Side-chain replacements in a nanobody against an actinomycete SCP orthologue domain protein

The target was a bacterial SCP orthologue domain-containing protein from Actinomycetes, and its site was a largely helical surface bordered by loops.

Target sequence: MARRRIDPGEGELALAAWQRGEATPAQVRTAVRYGLQTLADRAPGTSVEVRVPPAGVVQVIEGPRHTRGTPPNVVETNPDTFLALATGQTSWPDAVGSGAVTASGSRANLTGWLPLWP

Starting nanobody: EVQLVESGGGLVQPGGSLRLSCAASGFTFSDYYMSWVRQAPGKGLEWVAVIILKYNATDYVDSVKGRFTISRDNAKKSLYLQMNSLRAEDTAVYYCARHSLGLGRSGRNGFDVRGQGTLVTVSS

Predicted starting complex, target first:
Amino acid sequence: MARRRIDPGEGELALAAWQRGEATPAQVRTAVRYGLQTLADRAPGTSVEVRVPPAGVVQVIEGPRHTRGTPPNVVETNPDTFLALATGQTSWPDAVGSGAVTASGSRANLTGWLPLWP
Amino acid sequence: EVQLVESGGGLVQPGGSLRLSCAASGFTFSDYYMSWVRQAPGKGLEWVAVIILKYNATDYVDSVKGRFTISRDNAKKSLYLQMNSLRAEDTAVYYCARHSLGLGRSGRNGFDVRGQGTLVTVSS
Repeated sequence: MARRRIDPGEGELALAAWQRGEATPAQVRTAVRYGLQTLADRAPGTSVEVRVPPAGVVQVIEGPRHTRGTPPNVVETNPDTFLALATGQTSWPDAVGSGAVTASGSRANLTGWLPLWP
Repeated sequence: EVQLVESGGGLVQPGGSLRLSCAASGFTFSDYYMSWVRQAPGKGLEWVAVIILKYNATDYVDSVKGRFTISRDNAKKSLYLQMNSLRAEDTAVYYCARHSLGLGRSGRNGFDVRGQGTLVTVSS
């Protein structure tokens, strides 16, 4: 099933609960999906796949399509790290350097698009 | 330069009402989620209510749902808490708090600015 778009009010409430340390697992997933939706809206494209299991996945960033024989561009992280990046509580270099984000492929860099909410 | 100044606290009997106000200055008020938090005597800080940006949607801690209403007036840079049907358990210092969303440098607690607070005492 295709996922419906997250209502911005619902997403913002879930994000606020996460910031307080009081989000339920469902609210964490909602906040992550809202962030992934926001990222995809701002950086439309299919050159980079951003995975935040178990909450969701999006394709983002304009650029050349993955071509046969080249590695795919993939960013993978966990929900808390994604939300910390999206809200500016950690930086891309710190998150990649610590291993909290796995980025593979020559275009798998979200620096220009984070934080989503400065 | 950033300031939050709470007012409207006082002594009230159980079942009574109070309206708290918070005057904000030194920042673009309409860009931030705002909360009320409270600290009862001898207790830690408890989040009470939040109002966000989109549609001014709100949420509350279960113990105040249906009794308290958070609101904001962006033109007046003001946050409000209408407190009805007050109970002794609501006795606390109430603080207006700005969320740190998008600032990147604060701790995990989610608030980067808080006022001095206003005391609400509910006593029979």

All structures and binding effects described here were predicted by computation, and none was measured. Residues are numbered sequentially along each chain, without an antibody scheme.

In the starting model, the nanobody lay along the target's helical stretch from Pro8 to Arg20. Its first two binding loops, CDR1 and CDR2, covered the region around target Glu12, while CDR3 reached Trp18, Arg20, Asp80 and Thr87. Each step altered the running best and was compared with it.

1. His99→Ile, in CDR3, was predicted to bind more weakly than the starting design. The histidine had only grazed target Ala16, Gln19 and Arg20. The variant could not be placed reliably on the target, so the contacts left the loss unexplained.

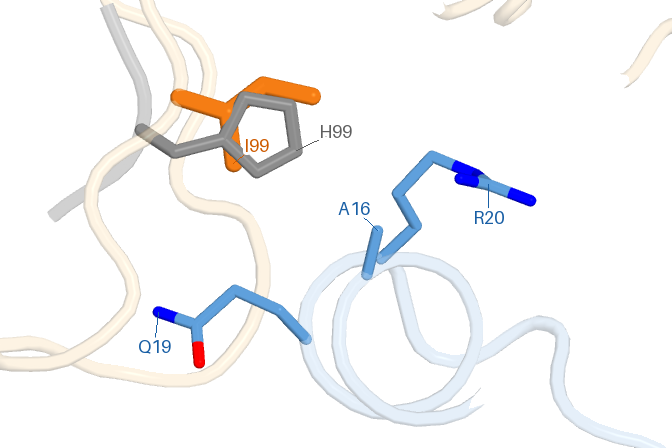
His99→Ile beside target Ala16, Gln19 and Arg20, with the old side chain in gray, the new one in orange and target residues in blue. Each close-up shows one of several predicted models, with close polar atoms joined by dashes; the description keeps to bonds found in a majority of the models.

2. Tyr33→Glu, in CDR1, gave weaker predicted binding and was set aside. The tyrosine had rested against target Glu12 and Ala16, whereas the variant had no dependable binding geometry. Losing the ring probably removed useful packing, and a negative charge near Glu12 may have added repulsion.

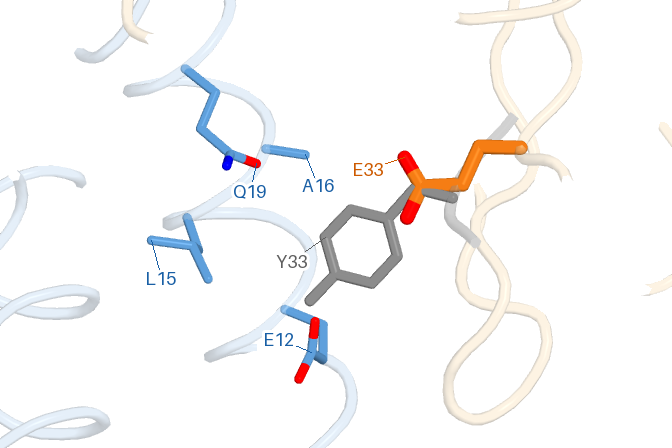
Tyr33→Glu with target Glu12, Leu15, Ala16 and Gln19.

3. With Leu53→Asn in CDR2 and Arg108→Lys in CDR3, the nanobody was predicted to bind more tightly, and both replacements were carried forward. The backbone of Leu53 had hydrogen-bonded to target Glu12, which Asn53 merely brushed. Arg108 had lain against target Trp18 and formed a salt bridge with Asp80, while Lys108 made no lasting contact. Packing against target Pro8 passed from binder Lys54 to Tyr55. These changes did not readily explain the gain, and neither replacement could be credited alone.

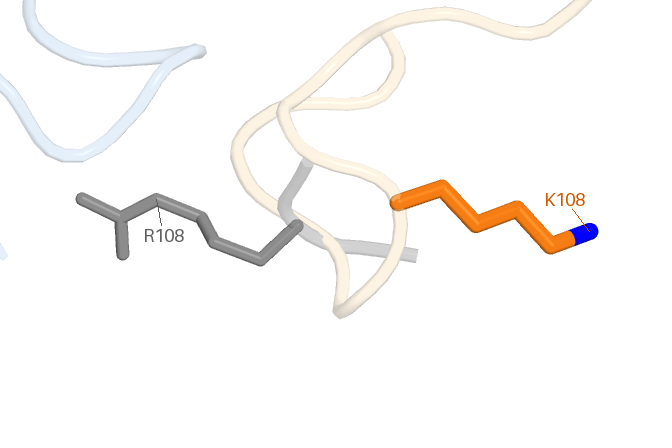
Arg108→Lys, with the old binder laid onto the new pose and no target residue near enough to draw.

4. Tyr33→Ala weakened modelled binding, leaving the running best unchanged. Alanine did not maintain the ring's contacts with target Glu12 and Ala16, although binder Asp59 now met target Leu13. Since this replacement introduced no charge, the result suggested that the tyrosine's bulk mattered in itself.

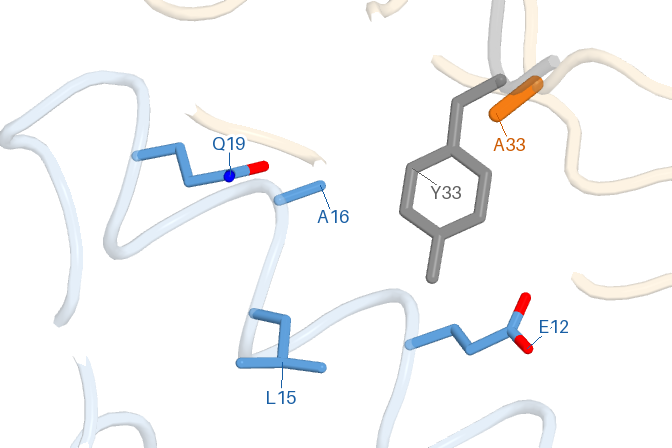
Tyr33→Ala with target Glu12, Leu15, Ala16 and Gln19.

5. Ile52→Thr, in CDR2, was predicted to bind far more tightly and became the running best. Isoleucine had packed against target Gly9, Glu12 and Leu13. Threonine kept the latter two contacts and added a hydrogen bond to Glu12, whose carboxylate is a natural partner for a hydroxyl group. The surroundings also appeared to fit more closely: binder Tyr33 reached target Leu15, the backbone of binder Tyr55 bonded to Glu12, and binder Asp59 settled against Leu13.

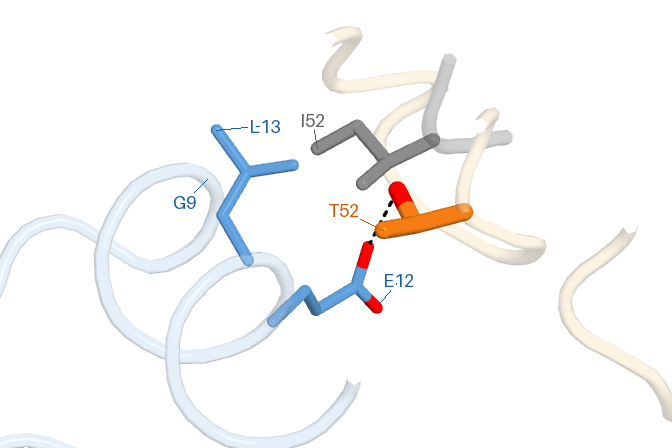
Ile52→Thr with target Gly9, Glu12 and Leu13.

6. Ser100→Ala, in CDR3, left predicted binding about the same and was not retained. Serine had hydrogen-bonded to target Gln19 through its backbone, whereas alanine made only marginal contact there. Neither that bond nor the serine hydroxyl seemed essential in this setting.

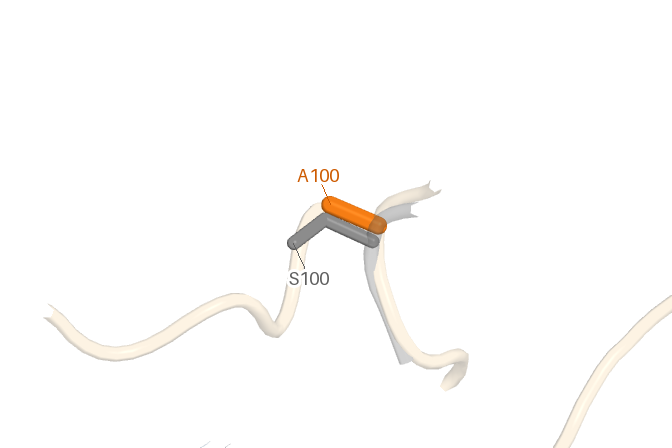
Ser100→Ala, with no target residue near enough to draw.

7. After Thr52→Ala, the nanobody was predicted to bind far more weakly, so threonine stayed. Alanine still touched target Glu12 but lost the hydrogen bond to it and the packing against Leu13. The backbone of binder Lys54 gained a bond to Glu12, while that of Ser100 lost its bond to target Gln19. Threonine's advantage over isoleucine therefore probably involved its hydroxyl, beyond simply being smaller.

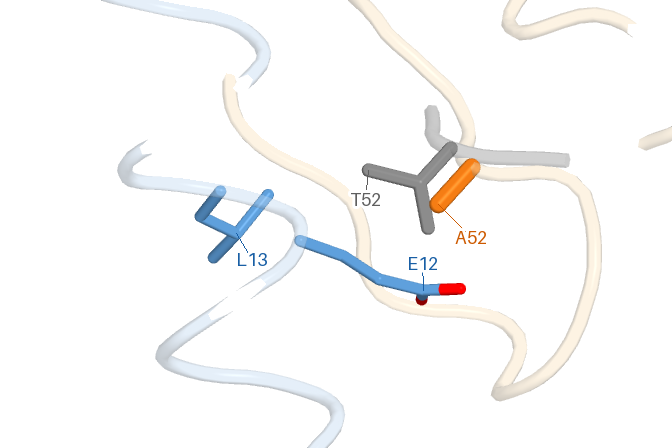
Thr52→Ala with target Glu12 and Leu13.

8. Ala57→Lys, in CDR2, made little difference to computed binding and was not adopted. Both residues lay against target Gly9 and Leu13, although binder Asp59 lost its contact with Leu13 in the variant. The position apparently had room for a long, charged side chain without benefiting from it.

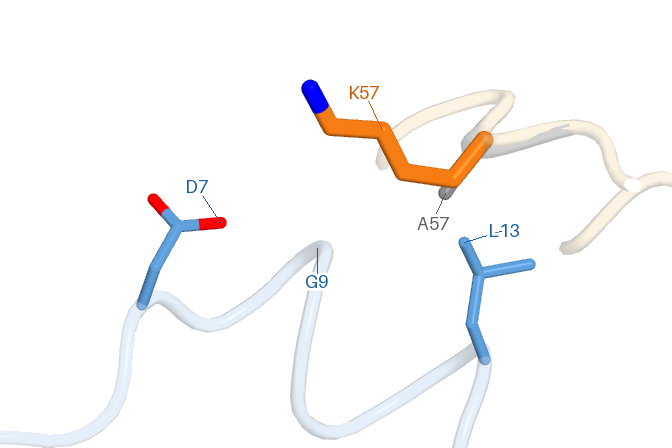
Ala57→Lys with target Asp7, Gly9 and Leu13.

9. Leu103→Ile, in CDR3, was predicted to bind about as tightly as the running best, which was kept. Leucine had skimmed target Gln19 and Gln89, and isoleucine skimmed these and Trp18. Exchanging similar hydrophobic residues at so loose a contact plausibly changed little.

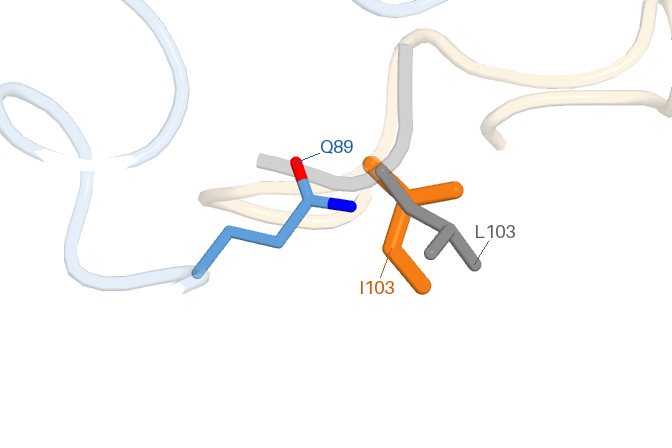
Leu103→Ile with target Gln89.

10. Tyr55→Lys, in CDR2, made predicted binding far weaker and was discarded. Tyrosine had packed against target Pro8 and Glu12, with a backbone hydrogen bond to Glu12, but the variant yielded no trustworthy placement. Aromatic rings often stack well on proline, and a flexible, charged lysine was probably a poor substitute despite the nearby acidic residue.

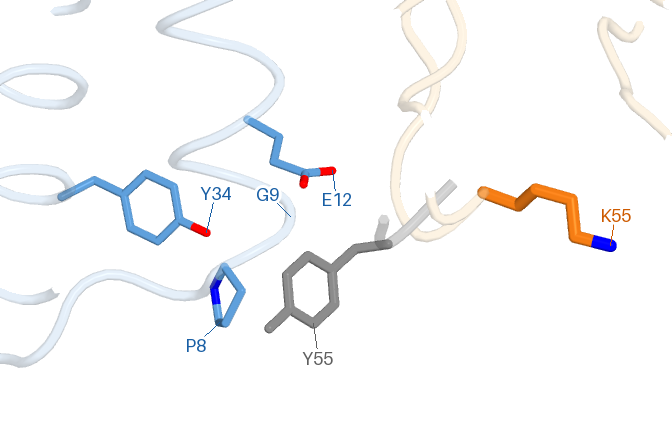
Tyr55→Lys, with the variant laid onto the earlier design's pose beside target Pro8, Gly9, Glu12 and Tyr34.

11. Together, Thr58→Leu in CDR2 and Gly104→Tyr in CDR3 gave a design expected to bind more weakly, and neither was kept. Position 58 made only glancing contact with target Leu13 before and after. Glycine had brushed target Trp18, Gln19, Gly21 and Gln89, while tyrosine brushed only Gln89. Replacing glycine may have restricted the loop, but the two effects could not be separated.

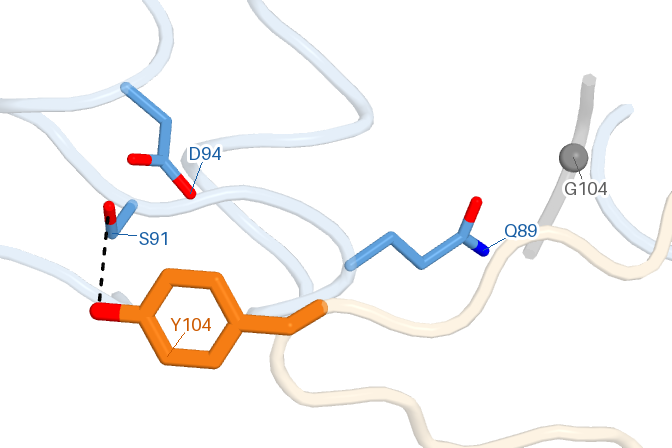
Gly104→Tyr, with the old binder laid onto the new pose beside target Gln89, Ser91 and Asp94.

12. Phe111→Val, in CDR3, was predicted to bind far more weakly and was dropped. The phenyl ring had rested on target Arg20, whereas valine held no stable contact, and binder Tyr33 also lost touch with target Leu15. Valine was probably too short to reach the arginine or to support the loop in the same way.

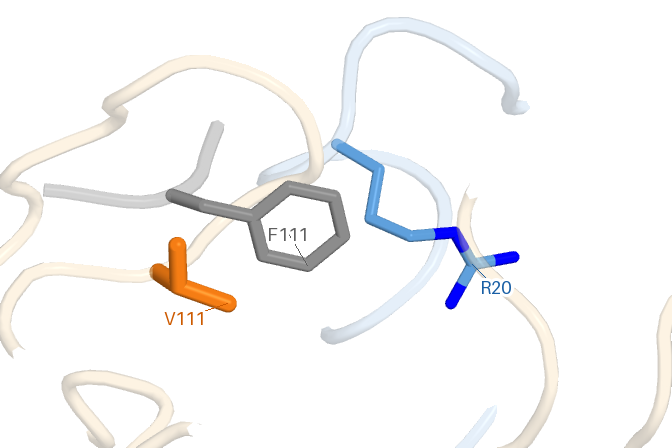
Phe111→Val with target Arg20.

13. Tyr55→Leu lowered the predicted affinity, so tyrosine remained. Leucine preserved the packing against target Pro8 and Glu12 but not the backbone hydrogen bond to Glu12, and binder Asp59 parted from target Leu13. The loss was milder than with lysine, suggesting that a hydrophobic side chain supplied part of what the ring provided.

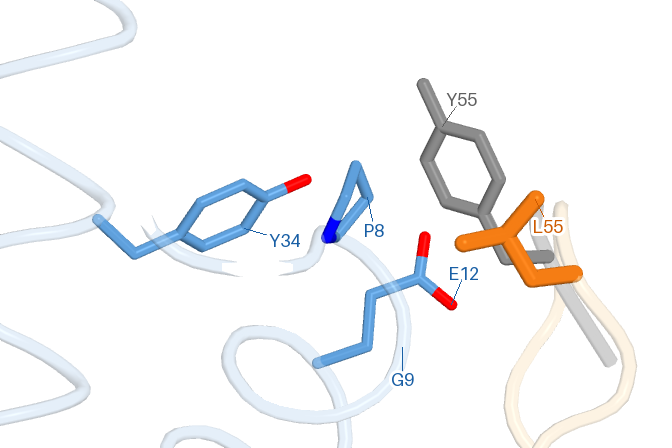
Tyr55→Leu with target Pro8, Gly9, Glu12 and Tyr34.

14. With Thr52→Trp, the design was predicted to bind far more weakly and was not pursued. Threonine had fitted against target Glu12 and Leu13 and hydrogen-bonded to the former, while the variant could not be positioned with confidence. The large indole probably crowded a space suited to a small hydrogen-bond donor.

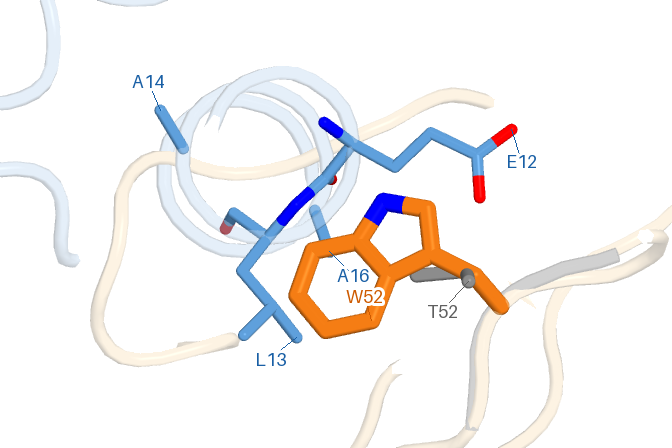
Thr52→Trp, with the variant laid onto the earlier design's pose beside target Glu12, Leu13, Ala14 and Ala16.

15. His99→Ile, now made in the running best, was predicted to bind more tightly and was carried forward. Here histidine had packed against target Ala16 and Arg20 and hydrogen-bonded to Gln19, which isoleucine scarcely reached. Binder Leu101, however, gained packing against target Leu15, Gln19 and Thr87, while binder Tyr33 and Phe111 lost their respective contacts with Leu15 and Arg20. The benefit may thus have come from a rearranged CDR3. The opposite result in step 1 suggested that it depended on the intervening replacements.

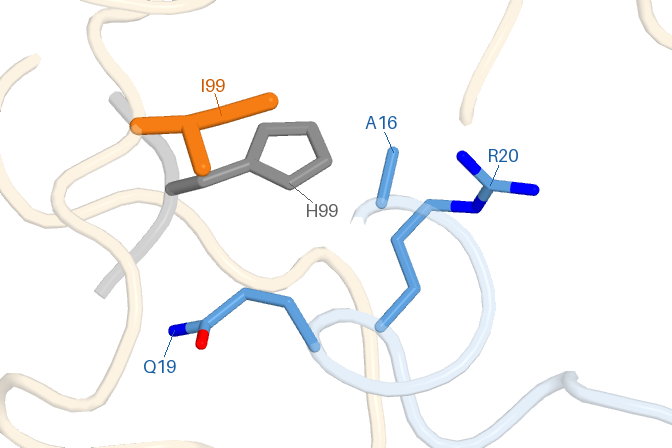
His99→Ile with target Ala16, Gln19 and Arg20.

16. Leu101→Val, in CDR3, gave far weaker predicted binding and was rejected. Leucine had spanned target Leu15, Gln19 and Thr87. Valine instead packed against Leu15 and Trp117 and bonded to Gln19 through its backbone, while binder Gly102 lost its own backbone bond to Gln19. The shorter, β-branched side chain probably filled this patch less well and shifted the loop.

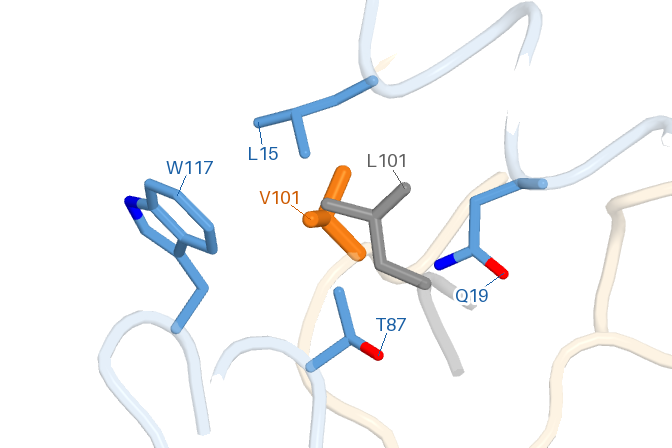
Leu101→Val with target Leu15, Gln19, Thr87 and Trp117.

The best design overall came from step 15 and carried Ile52→Thr, Leu53→Asn, His99→Ile and Arg108→Lys. It was predicted to bind far more tightly than the start, with a confidently modelled interface.

Final nanobody: EVQLVESGGGLVQPGGSLRLSCAASGFTFSDYYMSWVRQAPGKGLEWVAVITNKYNATDYVDSVKGRFTISRDNAKKSLYLQMNSLRAEDTAVYYCARISLGLGRSGKNGFDVRGQGTLVTVSS

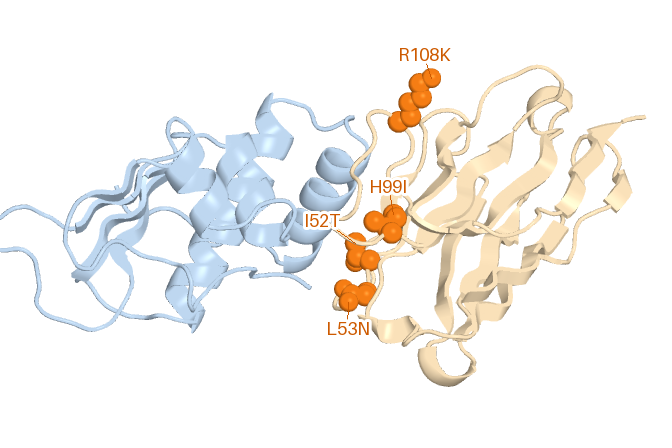
The whole final complex, with the target in pale blue, the binder in pale orange and side chains that differ from the start as orange spheres.

Around target Glu12, the predictions favored a small hydrogen-bond donor, threonine, at binder position 52, flanked by tyrosines at 33 and 55 that also covered target Ala16 and Pro8. In CDR3 they favored leucine at 101 against target Leu15, Gln19 and Thr87, and isoleucine at 99 only once the other retained replacements were present. Phenylalanine was preferred to valine at 111, although its contact with target Arg20 did not persist.

The rest of the final interface placed binder Trp47 on target Arg20, binder Ala57 and Asp59 on target Leu13, and binder Arg105 on target Trp18 and Gln19, with backbone hydrogen bonds from binder Ser100 and Gly102 to Gln19. Binder positions 57, 100 and 103 tolerated the replacements tried. The predictions argued against removing the rings at 33, 55 or 111, placing a bulky or hydroxyl-free residue at 52, and shortening Leu101.